The target was a transposase from Bacteroidales.

Target sequence: MNNSIFNDFVVHFATASITSLVESFNSQVGNRGFTSARAAHDVALIRELIRRGIDVSAVYDGKWISFAKRVVLNNNKLEIAG

Starting nanobody, numbered sequentially along its chain: QVQLVESGGGLVQAGGSLRLSCAASGSTSNVWIMGWYRQAPGKQREVVATSAPLYRPDYADSVKGRFTISRDNDKNTVDLQMNNLKPEDTADYYCRAREAVNYDYDEDYWGQGTQVTVSS

This is the structural model for those sequences.
Amino acid sequence: MNNSIFNDFVVHFATASITSLVESFNSQVGNRGFTSARAAHDVALIRELIRRGIDVSAVYDGKWISFAKRVVLNNNKLEIAG
Amino acid sequence: QVQLVESGGGLVQAGGSLRLSCAASGSTSNVWIMGWYRQAPGKQREVVATSAPLYRPDYADSVKGRFTISRDNDKNTVDLQMNNLKPEDTADYYCRAREAVNYDYDEDYWGQGTQVTVSS
């Protein structure tokens, strides 16, 4: 059975604290390297945030995700920090 | 292992259009980044466009507004729609697939290439 790196991230994030999810988002901000593992990580991360009902509209327009700026969580919504 | 099969190249007049297609097969579950590259005679291979799920595609400045990369994740295909073609777009075009080896490194797979010739 081939174990996909994406499924590993999905399982990991499913039980992560909300604080940990936000930290994982911010770890990608300003990241110089882009790899398939990081792409899979980022897709799994945004999916889990959405699944939990977090408002991600500041960084995801329904089509494209952005890691241009760090975020904070306020009232169940990701907001651009600074 | 990943195999890539390109199609759609050919001879076209300047101002014309072509659509290139690349189909990935094999063990593709960890292939998240795919893209198109090109190499003109006497030049280095250069990136034309890259795509990953949920990420805005990235394009070479010389093709922005004229080329569009699109991806079907269910079919593991990546297409390049090339509009308003110019003689300087003449090149061998190559599909690239990047497979996650670990969190820091991808294995690269390349297609055989498809020739695009744009006549003036």
């Amino acid at each position: 059975m081939n174990n996909s790196i994406f499924n590993d991230f999905v399982v990991h994030f499913a039980t992560a604290s909300i604080t940990s999810l936000v930290e994982s988002f911010n770890s990608q901000v300003g990241n110089r390297g882009f790899t398939s593992a990081r792409a899979a990580h980022d897709v799994a991360l945004i999916r889990e945030l959405i699944r939990r009902g977090i408002d991600v509209s500041a960084v995801y327009d329904g089509k494209w995700i952005s890691f241009a700026k760090r975020v904070v969580l306020n009232n169940n919504k990701l907001e651009i920090a600074g | 292992q990943v195999q890539l099969v390109e199609s759609g190249g050919g001879l076209v007049q300047a101002g014309g259009s072509l659509r290139l297609s690349c189909a990935a097969s094999g063990s593709t579950s960890n292939v998240w980044i795919m893209g198109w590259y090109r190499q003109a005679p006497g030049k280095q291979r250069e990136v034309v466009a890259t795509s990953a799920p949920l990420y805005r595609p990235d394009y070479a400045d010389s093709v922005k507004g004229r080329f569009t990369i699109s991806r079907d994740n269910d079919k593991n295909t990546v297409d390049l729609q090339m509009n308003n073609l110019k003689p300087e777009d003449t090149a061998d075009y190559y599909c690239r697939a990047r497979e996650a080896v670990n969190y820091d490194y991808d294995e690269d797979y390349w297609g055989q290439g498809t020739q695009v010739t744009v006549s003036s």

All structures and binding effects were predicted by computer, not measured.

The first step made I33K+Y55W, and this binder was predicted to engage the target far less tightly than the starting design. The binder's Ile33 in CDR1 had rested against target Phe34, Thr35 and Ser36. Its Tyr55 in CDR2 had lain among target Phe34, Ile65 and Phe67, hydrogen-bonding to Asp42. The variant had no reliable pose, but a charge and a larger ring may have fitted these close-packed sites poorly.

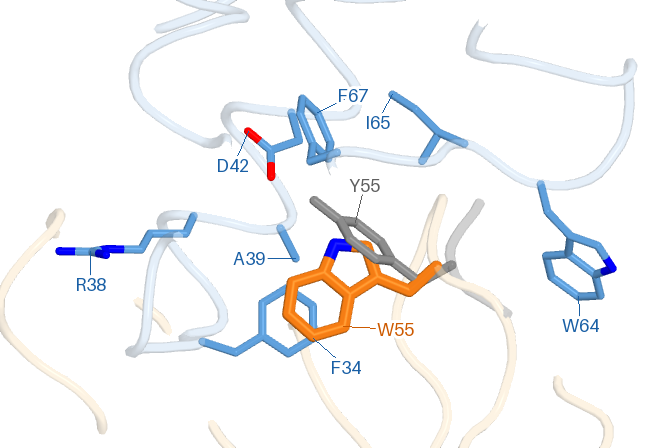
Y55W laid onto the earlier pose near target Phe34, Asp42 and Phe67, with the old side chain gray, the new one orange and target residues blue. Dashes in these pictures mark polar contacts in a single prediction; the text follows the consensus of the predictions, so the two can differ.

L54F+D104E+D106M appeared highly detrimental to predicted binding. The binder's Leu54 had touched target Val43 and Tyr60. In CDR3, its Asp104 had formed a salt bridge with target Arg38, and its Asp106 a hydrogen bond to the backbone of target Ser36. The new contacts could not be established, though methionine would be a poor substitute in that hydrogen bond.

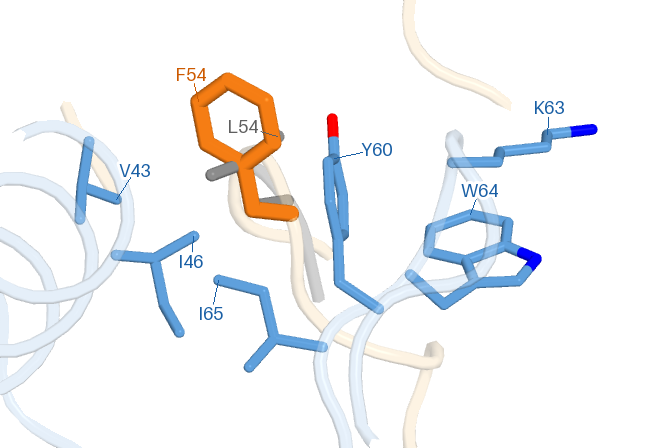
L54F beside target Val43, Tyr60 and Ile65.

Against the target, the Y55S+R56D+A100T form was computed to perform far worse than the starting design, and its placement was uncertain. Serine removed the binder's aromatic ring at 55, while aspartate reversed the charge of its Arg56, which had leaned on target Trp64. Threonine may also have crowded the spot where binder Ala100 met target Ile5, Ser36 and Ala37.

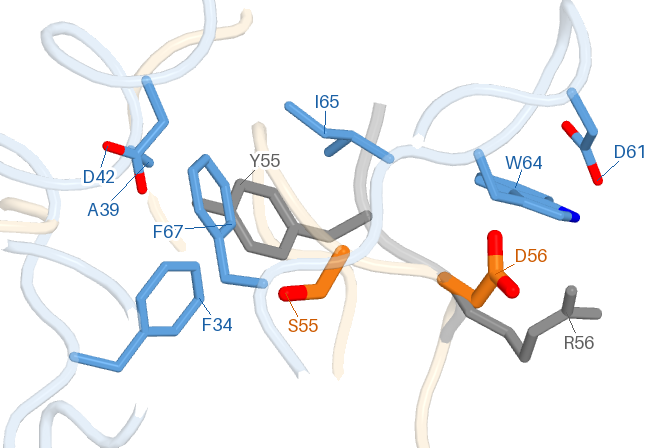
Y55S+R56D laid onto the earlier pose near target Phe34, Asp61 and Trp64.

In the next step, A52G+R98G+D106W appeared to compromise modelled binding severely. Binder Ala52 had touched target Phe34, and binder Arg98 and Asp106 had hydrogen-bonded to the target backbone at Phe34 and Ser36, respectively. No dependable structure emerged to distinguish the loss of side chains from the added bulk of tryptophan.

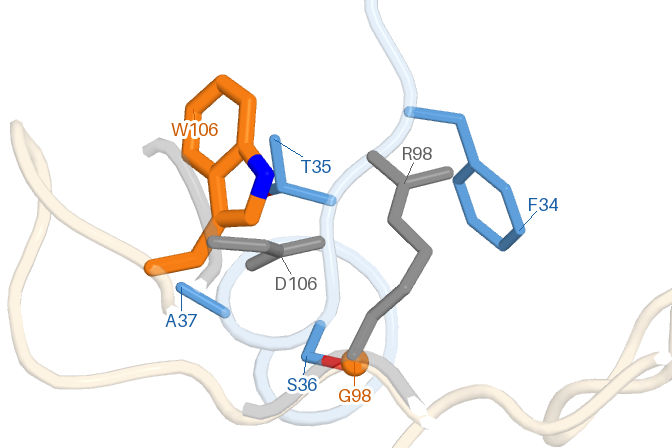
R98G+D106W laid onto the earlier pose along target Phe34 to Ala37.

N30L+L54F+N102F greatly reduced predicted binding and left the pose unresolved. Leucine could not reproduce the side-chain hydrogen bond from binder Asn30 to the backbone of target Ile5. The other edits put rigid rings at binder position 54, beside target Val43 and Tyr60, and at 102, which had only grazed target Ala37.

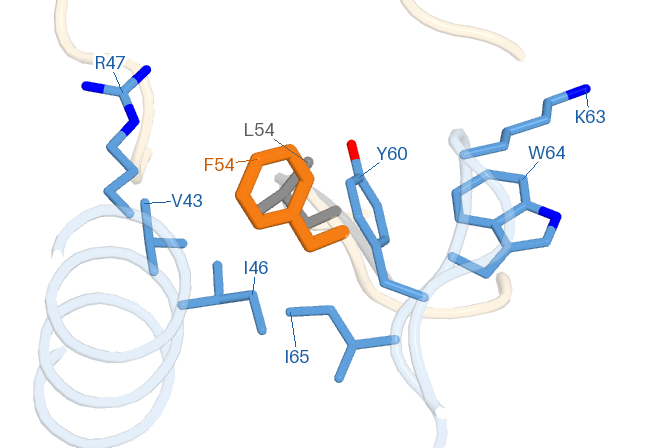
L54F among target Val43, Ile46, Tyr60 and Ile65.

When L54M+E99Q+D104Y was introduced, the complex was predicted to be tighter, and this became the best design so far. Binder Met54 kept leucine's contacts, including a backbone hydrogen bond with target Ile65, and now packed against that residue too, perhaps because its flexible chain fitted better. Binder Gln99, like the glutamate before it, only brushed target Ser36. The binder's Tyr104 gave up the salt bridge to target Arg38, while its neighbor Tyr103 gained a hydrogen bond to target Asp8 and lost one to Thr35.

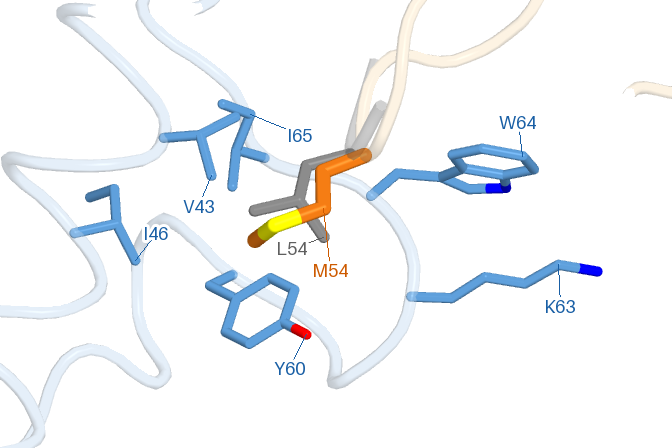
L54M beside target Val43, Tyr60 and Ile65.

The binder bearing W32Y+Y55R+Y104D was expected to engage the target less tightly than the best design so far. Its Tyr32 hydrogen-bonded to the backbone of target Phe6 but lost tryptophan's reach to Ala39 and Val43. Binder Arg55 retained only target Phe34 from tyrosine's largely nonpolar surroundings, and the restored Asp104 found no steady partner. Lost packing was a plausible cause.

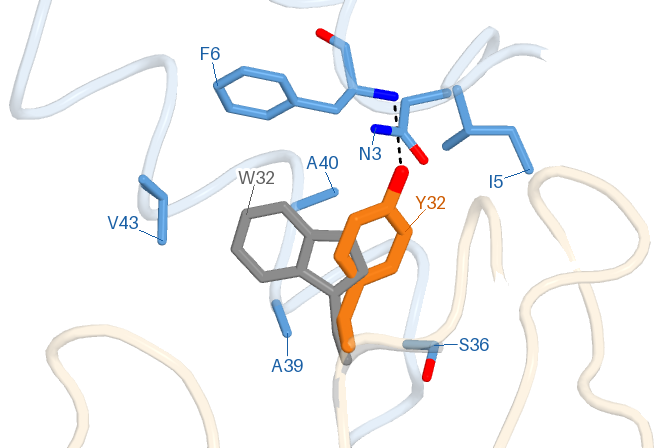
W32Y near target Phe6, Ala39 and Val43.

A52L+M54F appeared strongly detrimental to computed binding. Binder Ala52 had sat against target Phe34, and binder Met54 against target Val43, Tyr60 and Ile65. Both replacements were bulkier, which suggested crowding, although there was no trustworthy pose to confirm it.

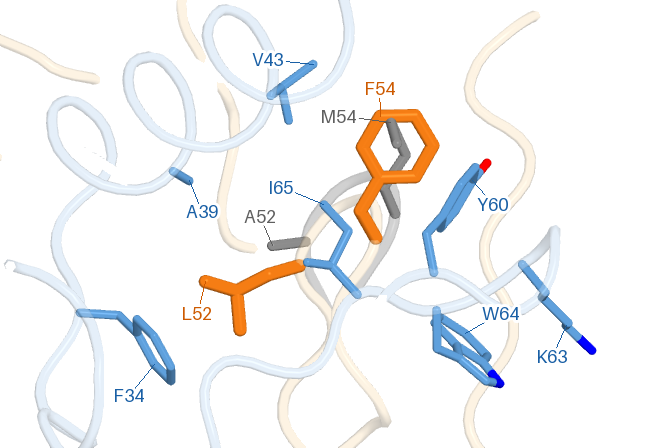
A52L+M54F near target Phe34, Val43 and Tyr60.

The N30F+M54L+Y104T form performed far worse in the predictions than the best design so far. Binder Phe30 traded hydrogen bonds to the backbone of target Asn3 and Ile5 for packing against Phe6 and Val43. The binder's Trp32 and Ile33 also lost their backbone bonds to target Ser36. Its Leu54 stayed well packed and its Thr104 remained peripheral, so disruption of CDR1 seemed the likeliest explanation.

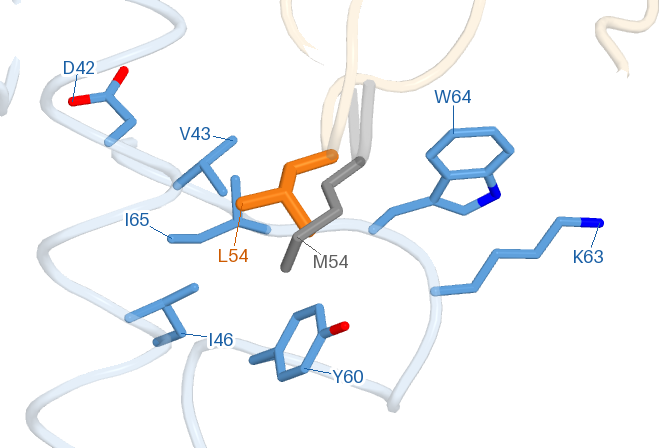
M54L among target Val43, Ile46, Tyr60 and Ile65.

According to the calculations, W32Y+Y55T appeared to compromise binding. Binder Tyr32 again bonded to the backbone of target Phe6 while releasing Ala39 and Val43. Binder Thr55 reached only target Phe34, giving up Ala39, Asp42, Ile65 and Phe67. The smaller side chains probably left too much nonpolar surface uncovered.

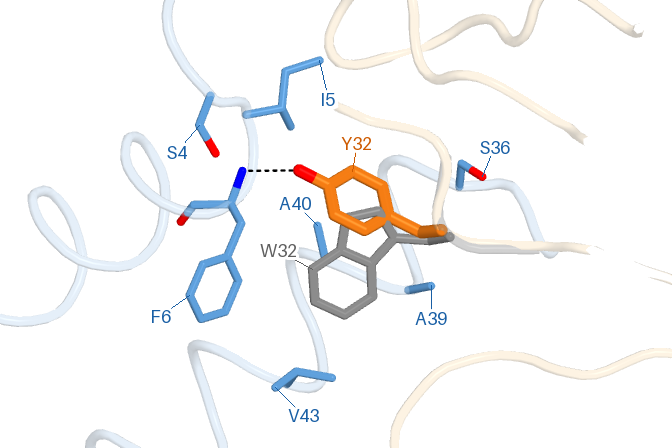
W32Y near target Phe6, Ser36 and Ala40.

Relative to the best design so far, W32Y+M54L+E107T sharply reduced predicted binding. Binder Tyr32 exchanged target Ala39 and Val43 for Asn3 and Ile5, and a hydrogen bond with Ser36 for one with Phe6. The binder's Leu54 kept methionine's partners, and its position 107 had no stable contact before or after. These shifts did not readily explain so large a drop.

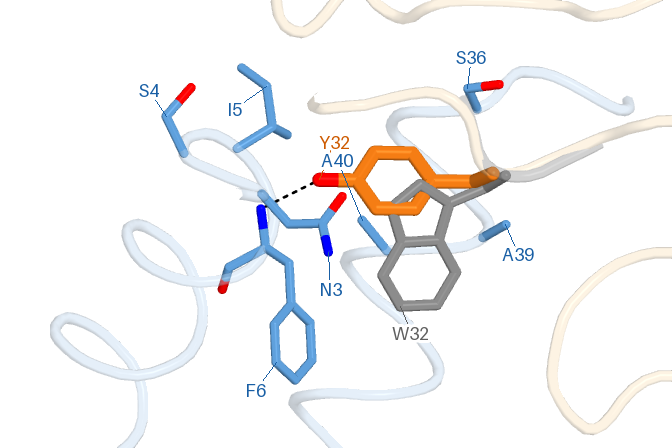
W32Y near target Asn3, Ile5 and Phe6.

When N30M+M54K+Y104S was introduced, the modelled complex was much weaker, with no well-defined arrangement. The binder lost the Asn30 amide that had bonded to the target backbone, and its Lys54 brought a charge to a site facing target Val43, Tyr60 and Ile65. Either could have cost more than replacing its lightly engaged Tyr104.

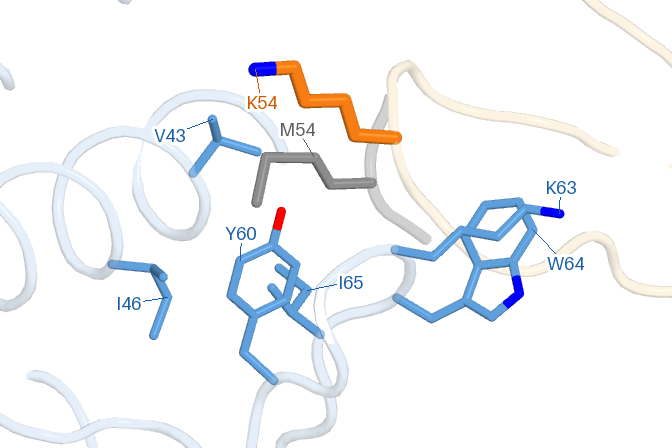
M54K laid onto the earlier pose near target Val43, Tyr60 and Ile65.

The binder bearing Y55F+R98Q was predicted to engage the target more tightly than the best design so far, and both edits were carried forward. Binder Phe55 stayed against target Phe34, Ala39, Asp42 and Phe67, but lost the Asp42 hydrogen bond and the Ile65 contact. Binder Gln98 kept a backbone bond to target Ser36 and dropped arginine's bond to Phe34. The contacts did not explain the gain, though burying fewer polar groups may have helped.

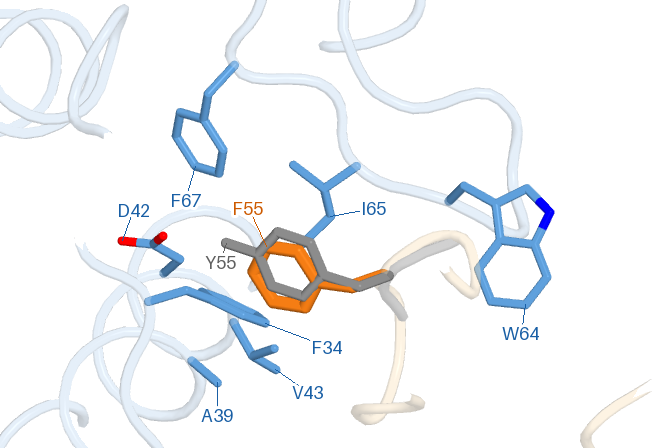
Y55F among target Phe34, Ala39, Asp42 and Phe67.

W32Y+M54L+N102S appeared detrimental to predicted binding. Binder Tyr32 once more fell short of target Ala39 and Val43, and binder Leu54 lost target Tyr60. The binder's Ser102 only skimmed target Ile5 and Ala37, as asparagine had, so thinner packing at 32 and 54 was the more likely cause.

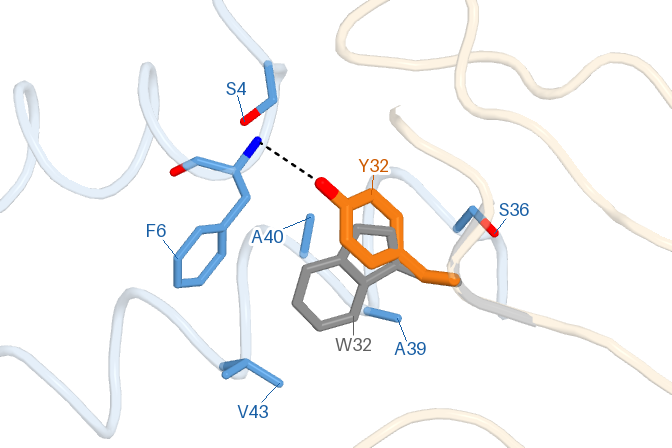
W32Y beside target Phe6, Ala39 and Val43.

The N30D+P53I+Y103R form was computed to perform better than the best design so far and replaced it. Binder Asp30 hydrogen-bonded to the backbone of target Ser4, Ile5 and Phe6 at the start of a helix, where exposed NH groups generally suit a negative side chain. Binder Arg103 formed a salt bridge with target Asp8 in place of tyrosine's hydrogen bond, and lay against Phe9 and His12. The binder's Ile53, like proline, scarcely met target Val43, while its Arg56 gained a salt bridge to target Asp61. Better charge matching probably contributed.

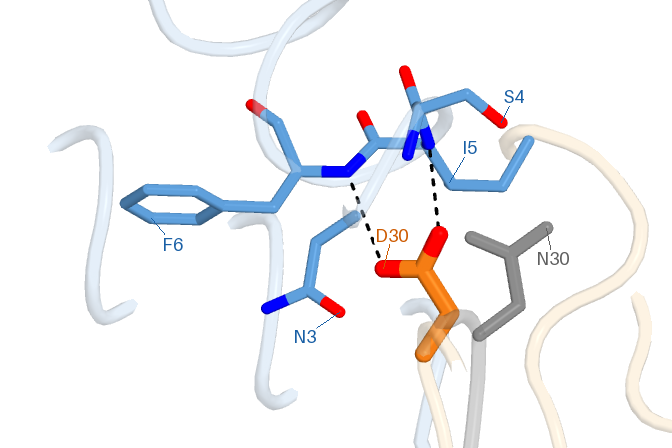
N30D beside target Asn3, Ser4, Ile5 and Phe6.

In the calculations, F55H+A100V+R103K appeared to compromise binding heavily. The binder's more polar His55 hydrogen-bonded to target Asp42 but lost Val43, Ile65 and Phe67. Binder Val100 lost target Ala37, and binder Lys103 touched only target Ile5, abandoning Asp8, Phe9 and His12. A positive charge alone seemed unable to stand in for arginine's longer, flat-tipped side chain.

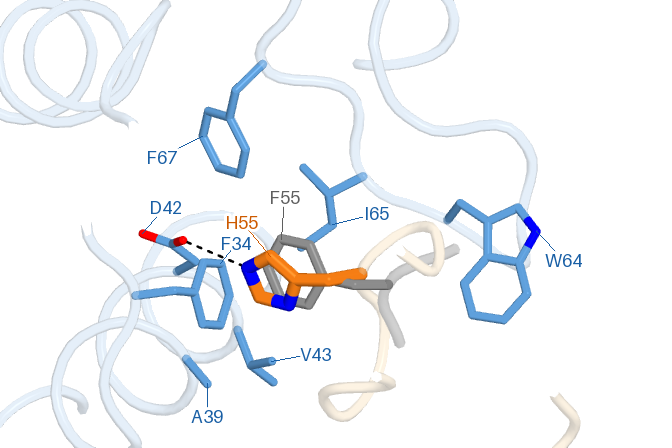
F55H among target Phe34, Asp42, Ile65 and Phe67.

The best design overall carried N30D+P53I+L54M+Y55F+R98Q+E99Q+Y103R+D104Y. It had a confidently modelled interface and was predicted to bind far better than the starting nanobody.

Final sequence: QVQLVESGGGLVQAGGSLRLSCAASGSTSDVWIMGWYRQAPGKQREVVATSAIMFRPDYADSVKGRFTISRDNDKNTVDLQMNNLKPEDTADYYCRAQQAVNRYYDEDYWGQGTQVTVSS

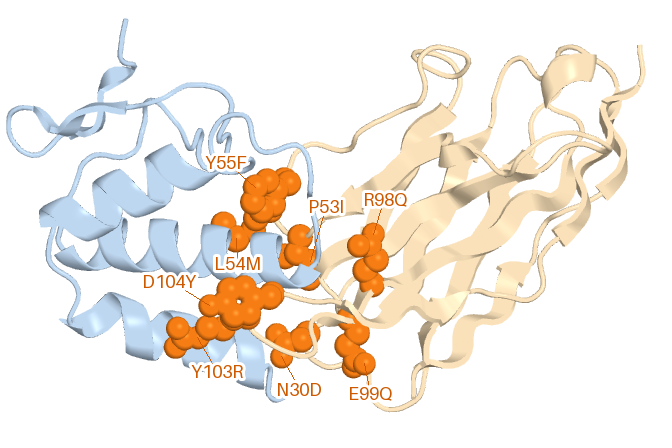
The whole final complex, with the target pale blue, the binder pale orange and side chains that differ from the start as orange spheres.

Because edits always came in groups, no single residue's contribution was isolated. Taken together, the predictions favored a nonpolar core of binder Trp32 across target Phe6, Ala39 and Val43, a flexible Met54 against target Tyr60 and Ile65, and an aromatic Phe55 against target Phe34 and Phe67. Around it, they favored charged binder residues: Asp30 at the start of the target's first helix, Arg103 beside target Asp8 and Arg56 beside target Asp61. The binder's Ile33 and Asp106 and its small Ala52 and Ala100 were retained along target Phe34 to Ala37. The predictions disfavored combinations that gave the binder a hydrophobic residue at 30, tyrosine at 32, phenylalanine or lysine at 54, or a small, charged, more polar or oversized replacement at 55. A new hydrogen bond at 32 or 55 did not appear to repay lost packing.